# Mutating a nanobody against a YdhG-like domain-containing protein

The target was a YdhG-like domain-containing protein from Bacteroidota.

Target sequence: MKKPADTNIYIASFPDDIRIMLEELRHTIIQAAPHATEIISYGMPAYKQHGVLVYFAAQSKHIGFYPGAKAIEVFANELTPYDTSKGTIRFCIDAPLPLELVTRITQFRVKDDQALFELKKAKKSKK

Starting nanobody, numbered sequentially along its chain: EVQLVESGGGLVQAGGSLRLSCVASGITGSLKSMAWYRQPPGNERDWVATIEGSLTIYADSVKGRFTVSRDNAKNTLYLQMNSLEPEDTATYYCWDRTRKIWGQGTLVTVSS

All structures and binding outcomes here were predicted by computation, and none was measured.

## E to Y at position 52 and G to D at position 53

The first design changed E to Y at position 52 and G to D at position 53, both in the binder's CDR2. Its predicted interaction lost much strength against the baseline, the best design so far, which here was the starting nanobody.

Binder E52 had hydrogen-bonded to the backbone of target L99 and E100, despite lying near the negative charge of E100, which binder G53 only grazed. The variant could not be placed reliably on the target. Losing those hydrogen bonds or adding an acid near target E100 could each have been responsible.

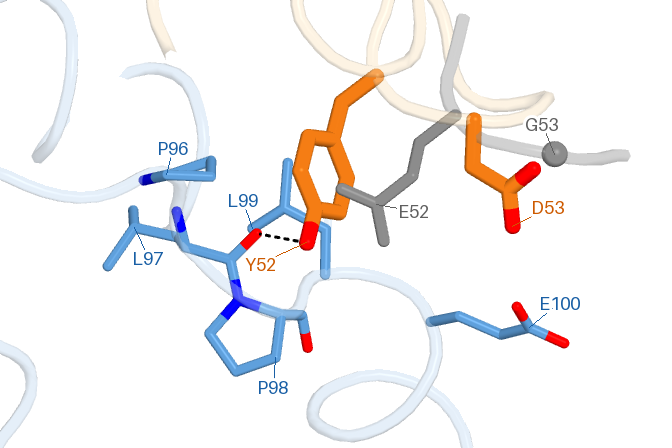
Binder mutations E to Y at position 52 and G to D at position 53 near target L99 and E100, with old side chains gray, new ones orange and target residues blue. The close-ups each come from a single predicted structure, whose polar contacts are dashed; only those that persist from model to model count as bonds in the text.

## R to D at position 97

This design replaced R with D at position 97, in CDR3. The resulting binder was predicted to grip the target far less tightly than the baseline.

Binder R97 had formed a salt bridge with target E24, lain against P96 and L99, and hydrogen-bonded to the backbone of L97. No dependable binding arrangement emerged with aspartate, which is short and negative and probably could neither span this site nor pair with target E24.

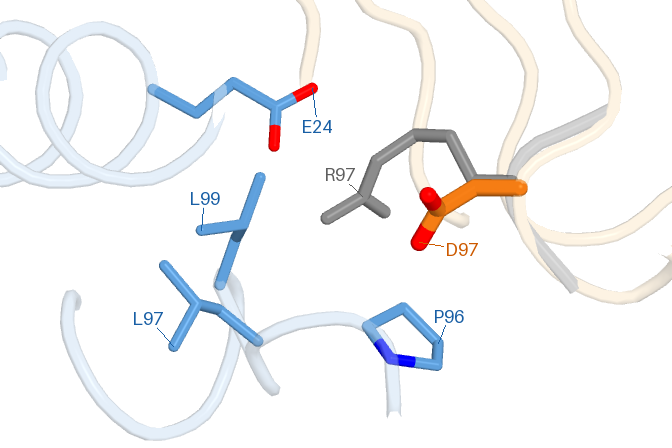
R to D at binder position 97, overlaid on the baseline pose beside target E24, P96, L97 and L99.

## I to Q at position 57 and Y to F at position 58

With I to Q at position 57 and Y to F at position 58 in CDR2, predicted affinity was higher than the baseline's.

Binder I57 had rested against target E24, whereas Q57 hydrogen-bonded to target T28. Binder Y58 had only brushed target H27, whereas the backbone of F58 hydrogen-bonded to target Q31.

The binder also shifted, bringing its E52 against target P98, its W95 against target I20 and its T98 against target P96. Binder W47 and T50 lost their contacts with target E24, and binder E44 escaped the like charge of target D16. The gain may have reflected this whole rearrangement. Both mutations were carried into the new baseline.

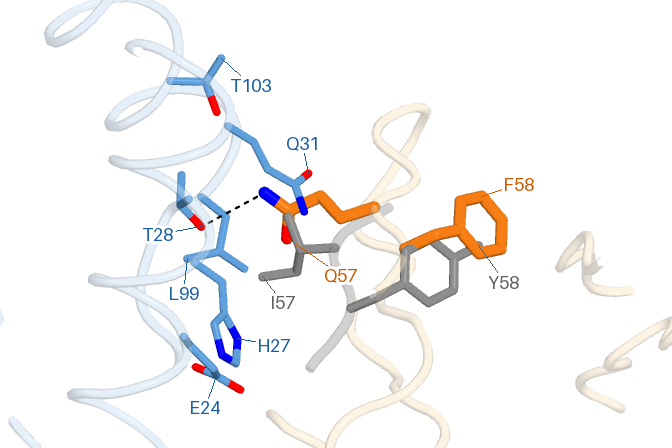
I to Q at binder position 57 and Y to F at position 58, with target E24, H27, T28 and Q31.

## Q to L at position 57

The design with Q to L at position 57 was modelled as associating with the target less readily than the baseline.

Leucine lay against target T28 and Q31, but its side chain could not hydrogen-bond to T28 as glutamine's had. Binder T56 gained a backbone hydrogen bond to target Q31, while binder T98 left target P96. This polar patch seemed to prefer a hydrogen-bonding partner, so Q57 stayed.

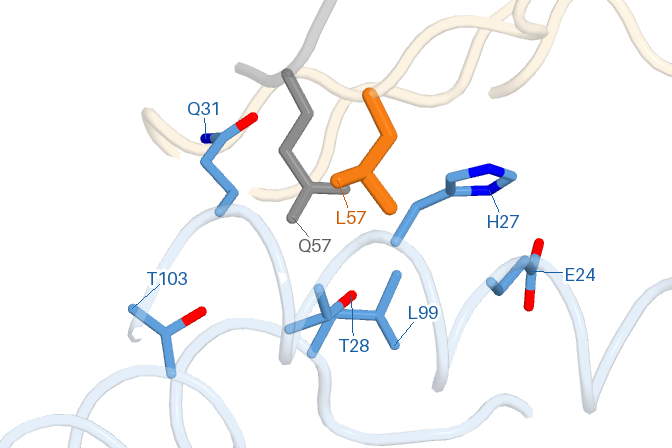
Q to L at binder position 57, near target T28 and Q31.

## S to D at position 54 and T to N at position 98

Changing S to D at position 54 in CDR2 and T to N at position 98 in CDR3 was expected to give weaker binding than the baseline.

Binder S54 had skimmed target E100, and D54 made no lasting contact. Binder N98 touched target P96 as T98 had. Repulsion between the new aspartate and target E100 was plausible, but these small contact changes did not establish a cause.

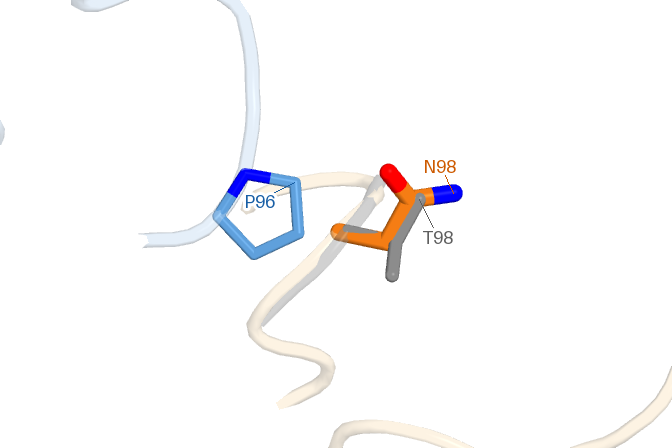
T to N at binder position 98, beside target P96.

## L to K at position 55

With L to K at position 55, in CDR2, the computed interaction lost a great deal of strength against the baseline.

Binder L55 had leaned on target L99 and E100. Lysine formed a salt bridge with E100 but gave up L99. Among other changes, binder E52 lost its side-on contact with target L99, and binder W47 and D60 met target Q31. An exposed salt bridge must compete with water, and this one probably could not repay the lost hydrophobic contact.

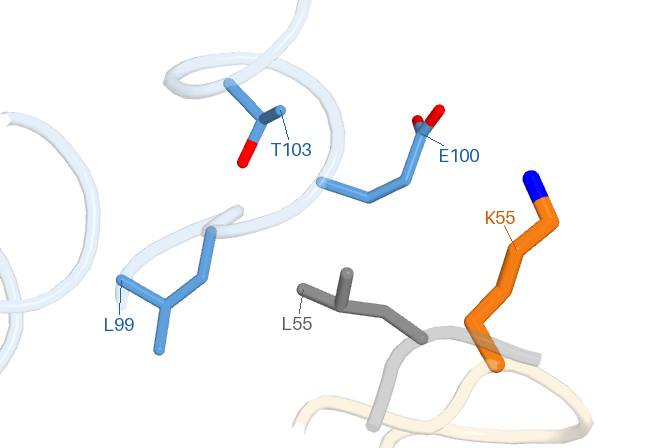
L to K at binder position 55, with target L99, E100 and T103.

## E to D at position 52 and L to V at position 55

The binder carrying E to D at position 52 and L to V at position 55 was predicted to hold the target less tightly than the baseline.

Each side chain became one carbon shorter. Binder D52 made no persistent contact, forfeiting glutamate's backbone hydrogen bonds, and binder V55 reached target E100 but not L99. The hydrogen bond from binder Q57 to target T28 also disappeared. Reach appeared to matter, although the two mutations' effects could not be separated.

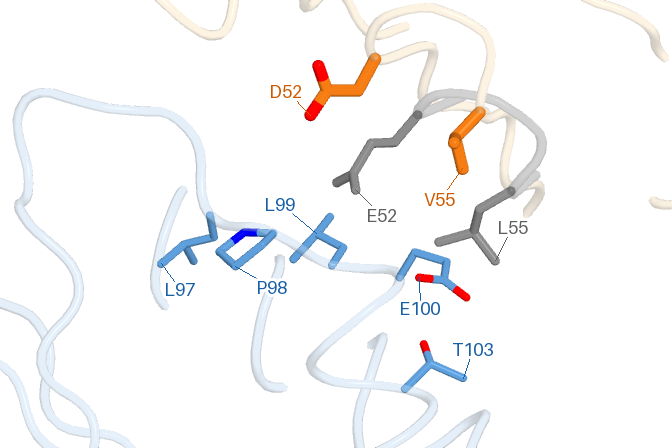
E to D at binder position 52 and L to V at position 55, near target P98, L99 and E100.

## S to I at position 33

Once S to I at position 33 was introduced into CDR1, predicted affinity fell far below the baseline's.

Binder S33 had made only glancing contact with target P96, yet the isoleucine variant had no trustworthy placement. So faint an original contact did not explain the loss. Isoleucine branches close to the backbone and may have disturbed the binder's local shape.

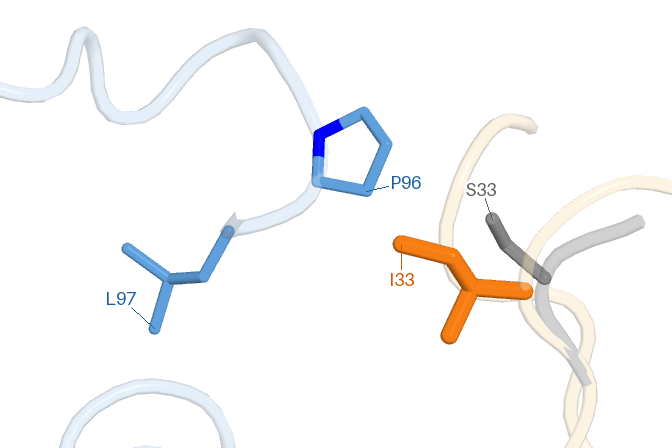
S to I at binder position 33, overlaid on the baseline pose near target P96 and L97.

## R to Y at position 97

The design with R to Y at position 97 was computed to associate far less readily than the baseline.

Its position on the target was left uncertain. Tyrosine offers a broad ring and a hydroxyl, but no positive charge for target E24. It probably could not reproduce arginine's combination of a salt bridge, nonpolar contact and a hydrogen bond to the backbone of target L97.

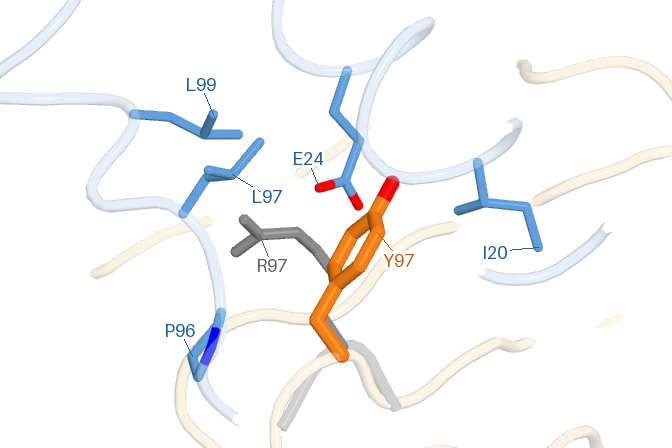
R to Y at binder position 97, overlaid on the baseline pose with target E24, P96, L97 and L99.

## L to Y at position 55 and R to S at position 97

Combining L to Y at position 55 with R to S at position 97 was expected to leave binding much weaker than the baseline's.

Both original residues had touched target L99, and no reliable complex was obtained without them. Serine lacks arginine's length and charge, which may have been enough to explain the loss. The design therefore said little about tyrosine at binder position 55.

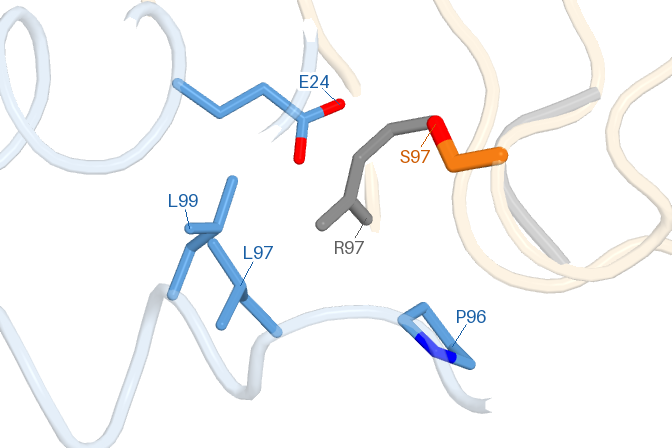
R to S at binder position 97, overlaid on the baseline pose with target E24, P96, L97 and L99.

## T to S at position 98

After T to S at position 98, the predicted interaction kept roughly the strength of the baseline.

Serine touched target P96 just as threonine had, suggesting that threonine's extra methyl group contributed little. With no clear gain, the baseline retained T98.

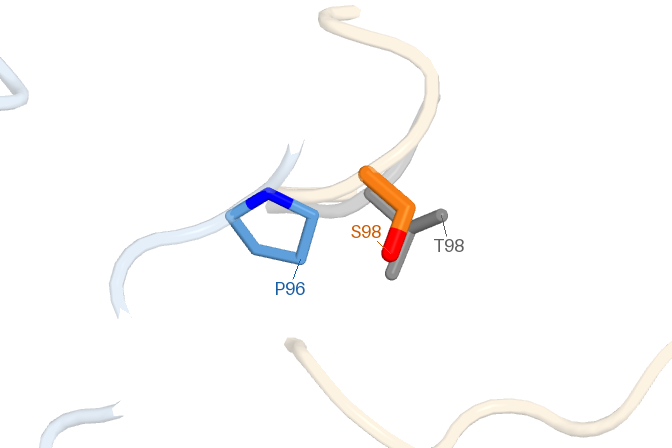
T to S at binder position 98, next to target P96.

## L to A at position 55 and R to Y at position 97

The form with L to A at position 55 and R to Y at position 97 had a far looser predicted grip than the baseline.

The binder settled in a different pose, where its A55 had no consistent partner and its Y97 lay against target K111. The original contacts of both positions were gone. Since R to Y alone had already caused a large predicted loss, alanine's share was unknown.

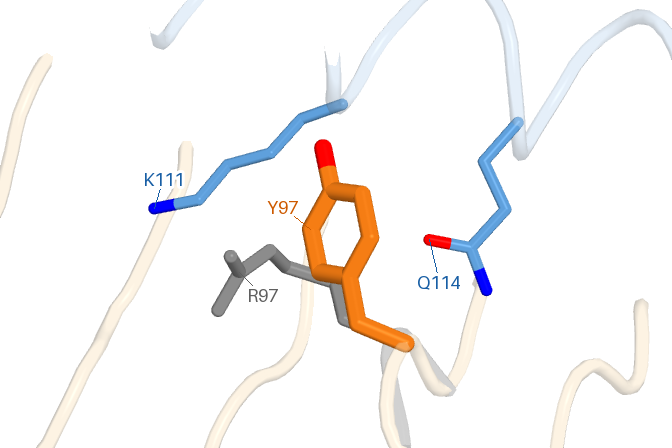
R to Y at binder position 97 near target K111 and Q114, with the baseline binder laid onto the variant's pose.

## L to F at position 55

With L to F at position 55, predicted affinity was far higher than the baseline's.

Phenylalanine preserved leucine's contacts with target L99 and E100 and extended to T103. Elsewhere, contact with target P96 passed from binder T98 to binder S33. The larger nonpolar ring probably covered this face of the target's helix more completely, consistent with the poorer result for lysine. F55 joined the baseline.

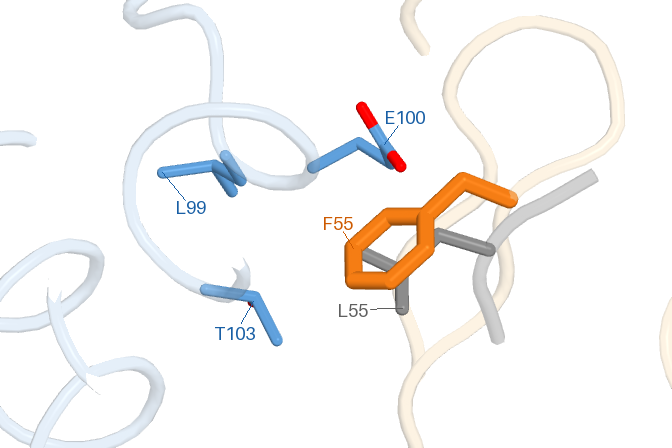
L to F at binder position 55, with target L99, E100 and T103.

## E to R at position 52

The design with E to R at position 52 was predicted to associate much less readily than the baseline.

A positive charge near target E100 might have looked attractive, but the variant found no convincing pose. Binder E52 had touched target P98 and L99 and hydrogen-bonded to the backbone of L99 and E100. A carboxylate can accept hydrogen bonds from exposed backbone NH groups at the start of a helix, a role that arginine presumably could not fill.

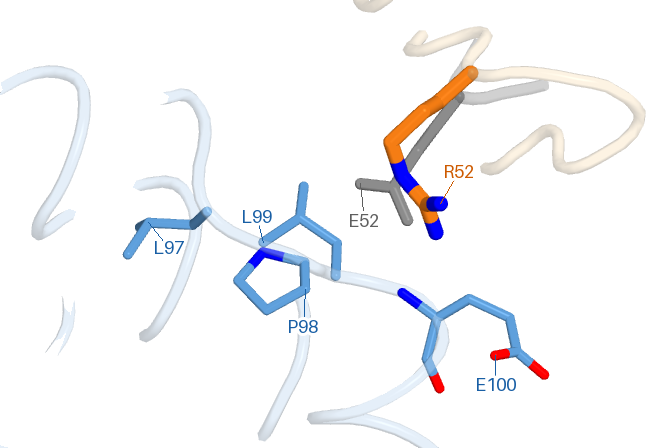
E to R at binder position 52, overlaid on the baseline pose near target P98, L99 and E100.

## S to L at position 33 and W to M at position 95

Changing S to L at position 33 and W to M at position 95, in CDR3, was expected to weaken binding greatly relative to the baseline.

Binder S33 had touched target P96, and binder W95 had rested on target I20. The variant's placement was unreliable. Methionine may have covered target I20 less well than tryptophan's broad ring, or leucine may have fitted poorly, but neither was tested alone.

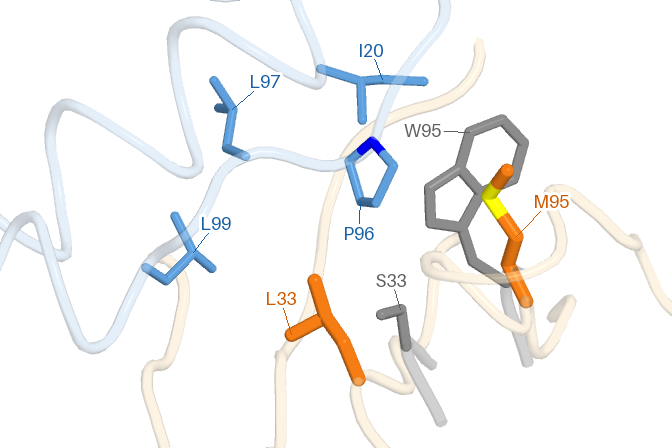
S to L at binder position 33 and W to M at position 95, with target I20 and P96.

## R to K at position 97 and K to M at position 100

With R to K at position 97 and K to M at position 100, both in CDR3, the modelled interaction lost considerable strength against the baseline.

No credible complex emerged. Binder K100 had formed a salt bridge with target D17 and a hydrogen bond to the backbone of target I93, neither of which methionine's side chain could supply. Lysine at position 97 kept the charge but lacked arginine's flat group of hydrogen-bond donors. Either mutation could have caused the loss.

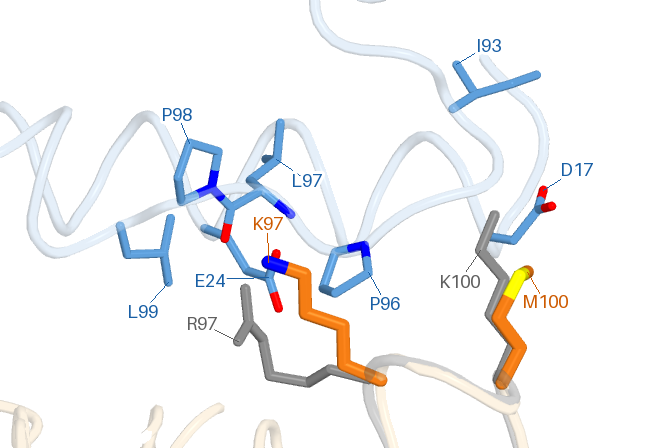
R to K at binder position 97 and K to M at position 100, overlaid on the baseline pose with target D17, E24, I93 and L97.

## S to Y at position 33

The binder with S to Y at position 33 was predicted to grip the target about as tightly as the baseline.

Tyrosine touched target P96, as serine had. Binder Q57 drew closer against target T28, while binder E52 eased away from target L99 and binder R97 from target P96. Because so large a residue was tolerated, bulk alone seemed unlikely to explain the earlier isoleucine result. The baseline kept S33.

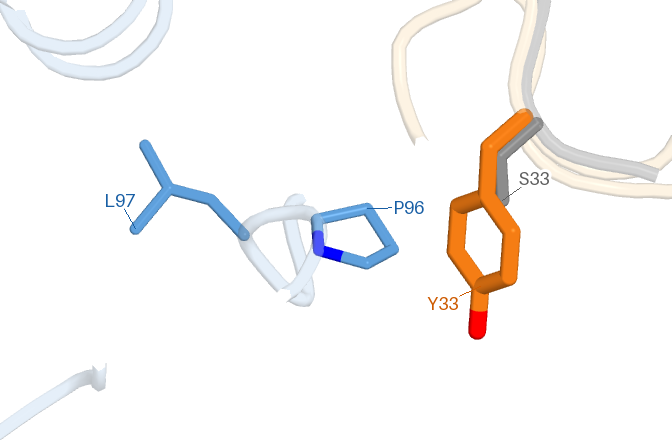
S to Y at binder position 33, near target P96 and L97.

## The resulting design and what the target wants

The best design carried I to Q at position 57, Y to F at position 58 and L to F at position 55. Its interface was modelled with confidence, and its predicted binding was far stronger than the starting nanobody's.

Final sequence: EVQLVESGGGLVQAGGSLRLSCVASGITGSLKSMAWYRQPPGNERDWVATIEGSFTQFADSVKGRFTVSRDNAKNTLYLQMNSLEPEDTATYYCWDRTRKIWGQGTLVTVSS

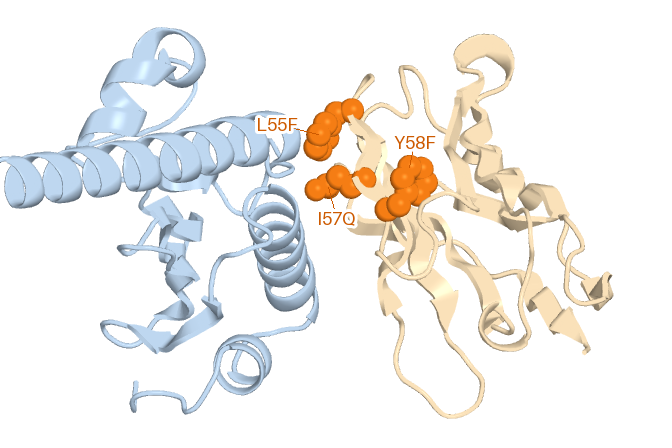
The whole final complex, with the target pale blue, the binder pale orange and the side chains that differ from the start shown as orange spheres.

The predictions favored a binder that surrounded target L99 with nonpolar contact while satisfying the polar groups nearby. In CDR2, that meant a large hydrophobic ring at position 55 against target L99, E100 and T103, glutamate at 52 to reach the backbone of target L99 and E100, and glutamine at 57 to hydrogen-bond with target T28. Binder F58 met target Q31 through its backbone, but its benefit was never isolated.

In CDR3, the predictions favored arginine at 97, linking target E24 to the stretch from P96 to L99. They also supported keeping binder K100 opposite target D17 and binder W95 against target I20, although both were changed only alongside other mutations. Serine or tyrosine was acceptable at binder position 33, as was threonine or serine at 98.

The predictions argued against replacing binder E52 or R97, putting isoleucine at 33, or trading the hydrogen bond at 57 for nonpolar contact. They also discouraged placing positive residues at 52 or 55 simply to match target E100, where backbone hydrogen bonds and hydrophobic coverage appeared to count for more than charge pairing.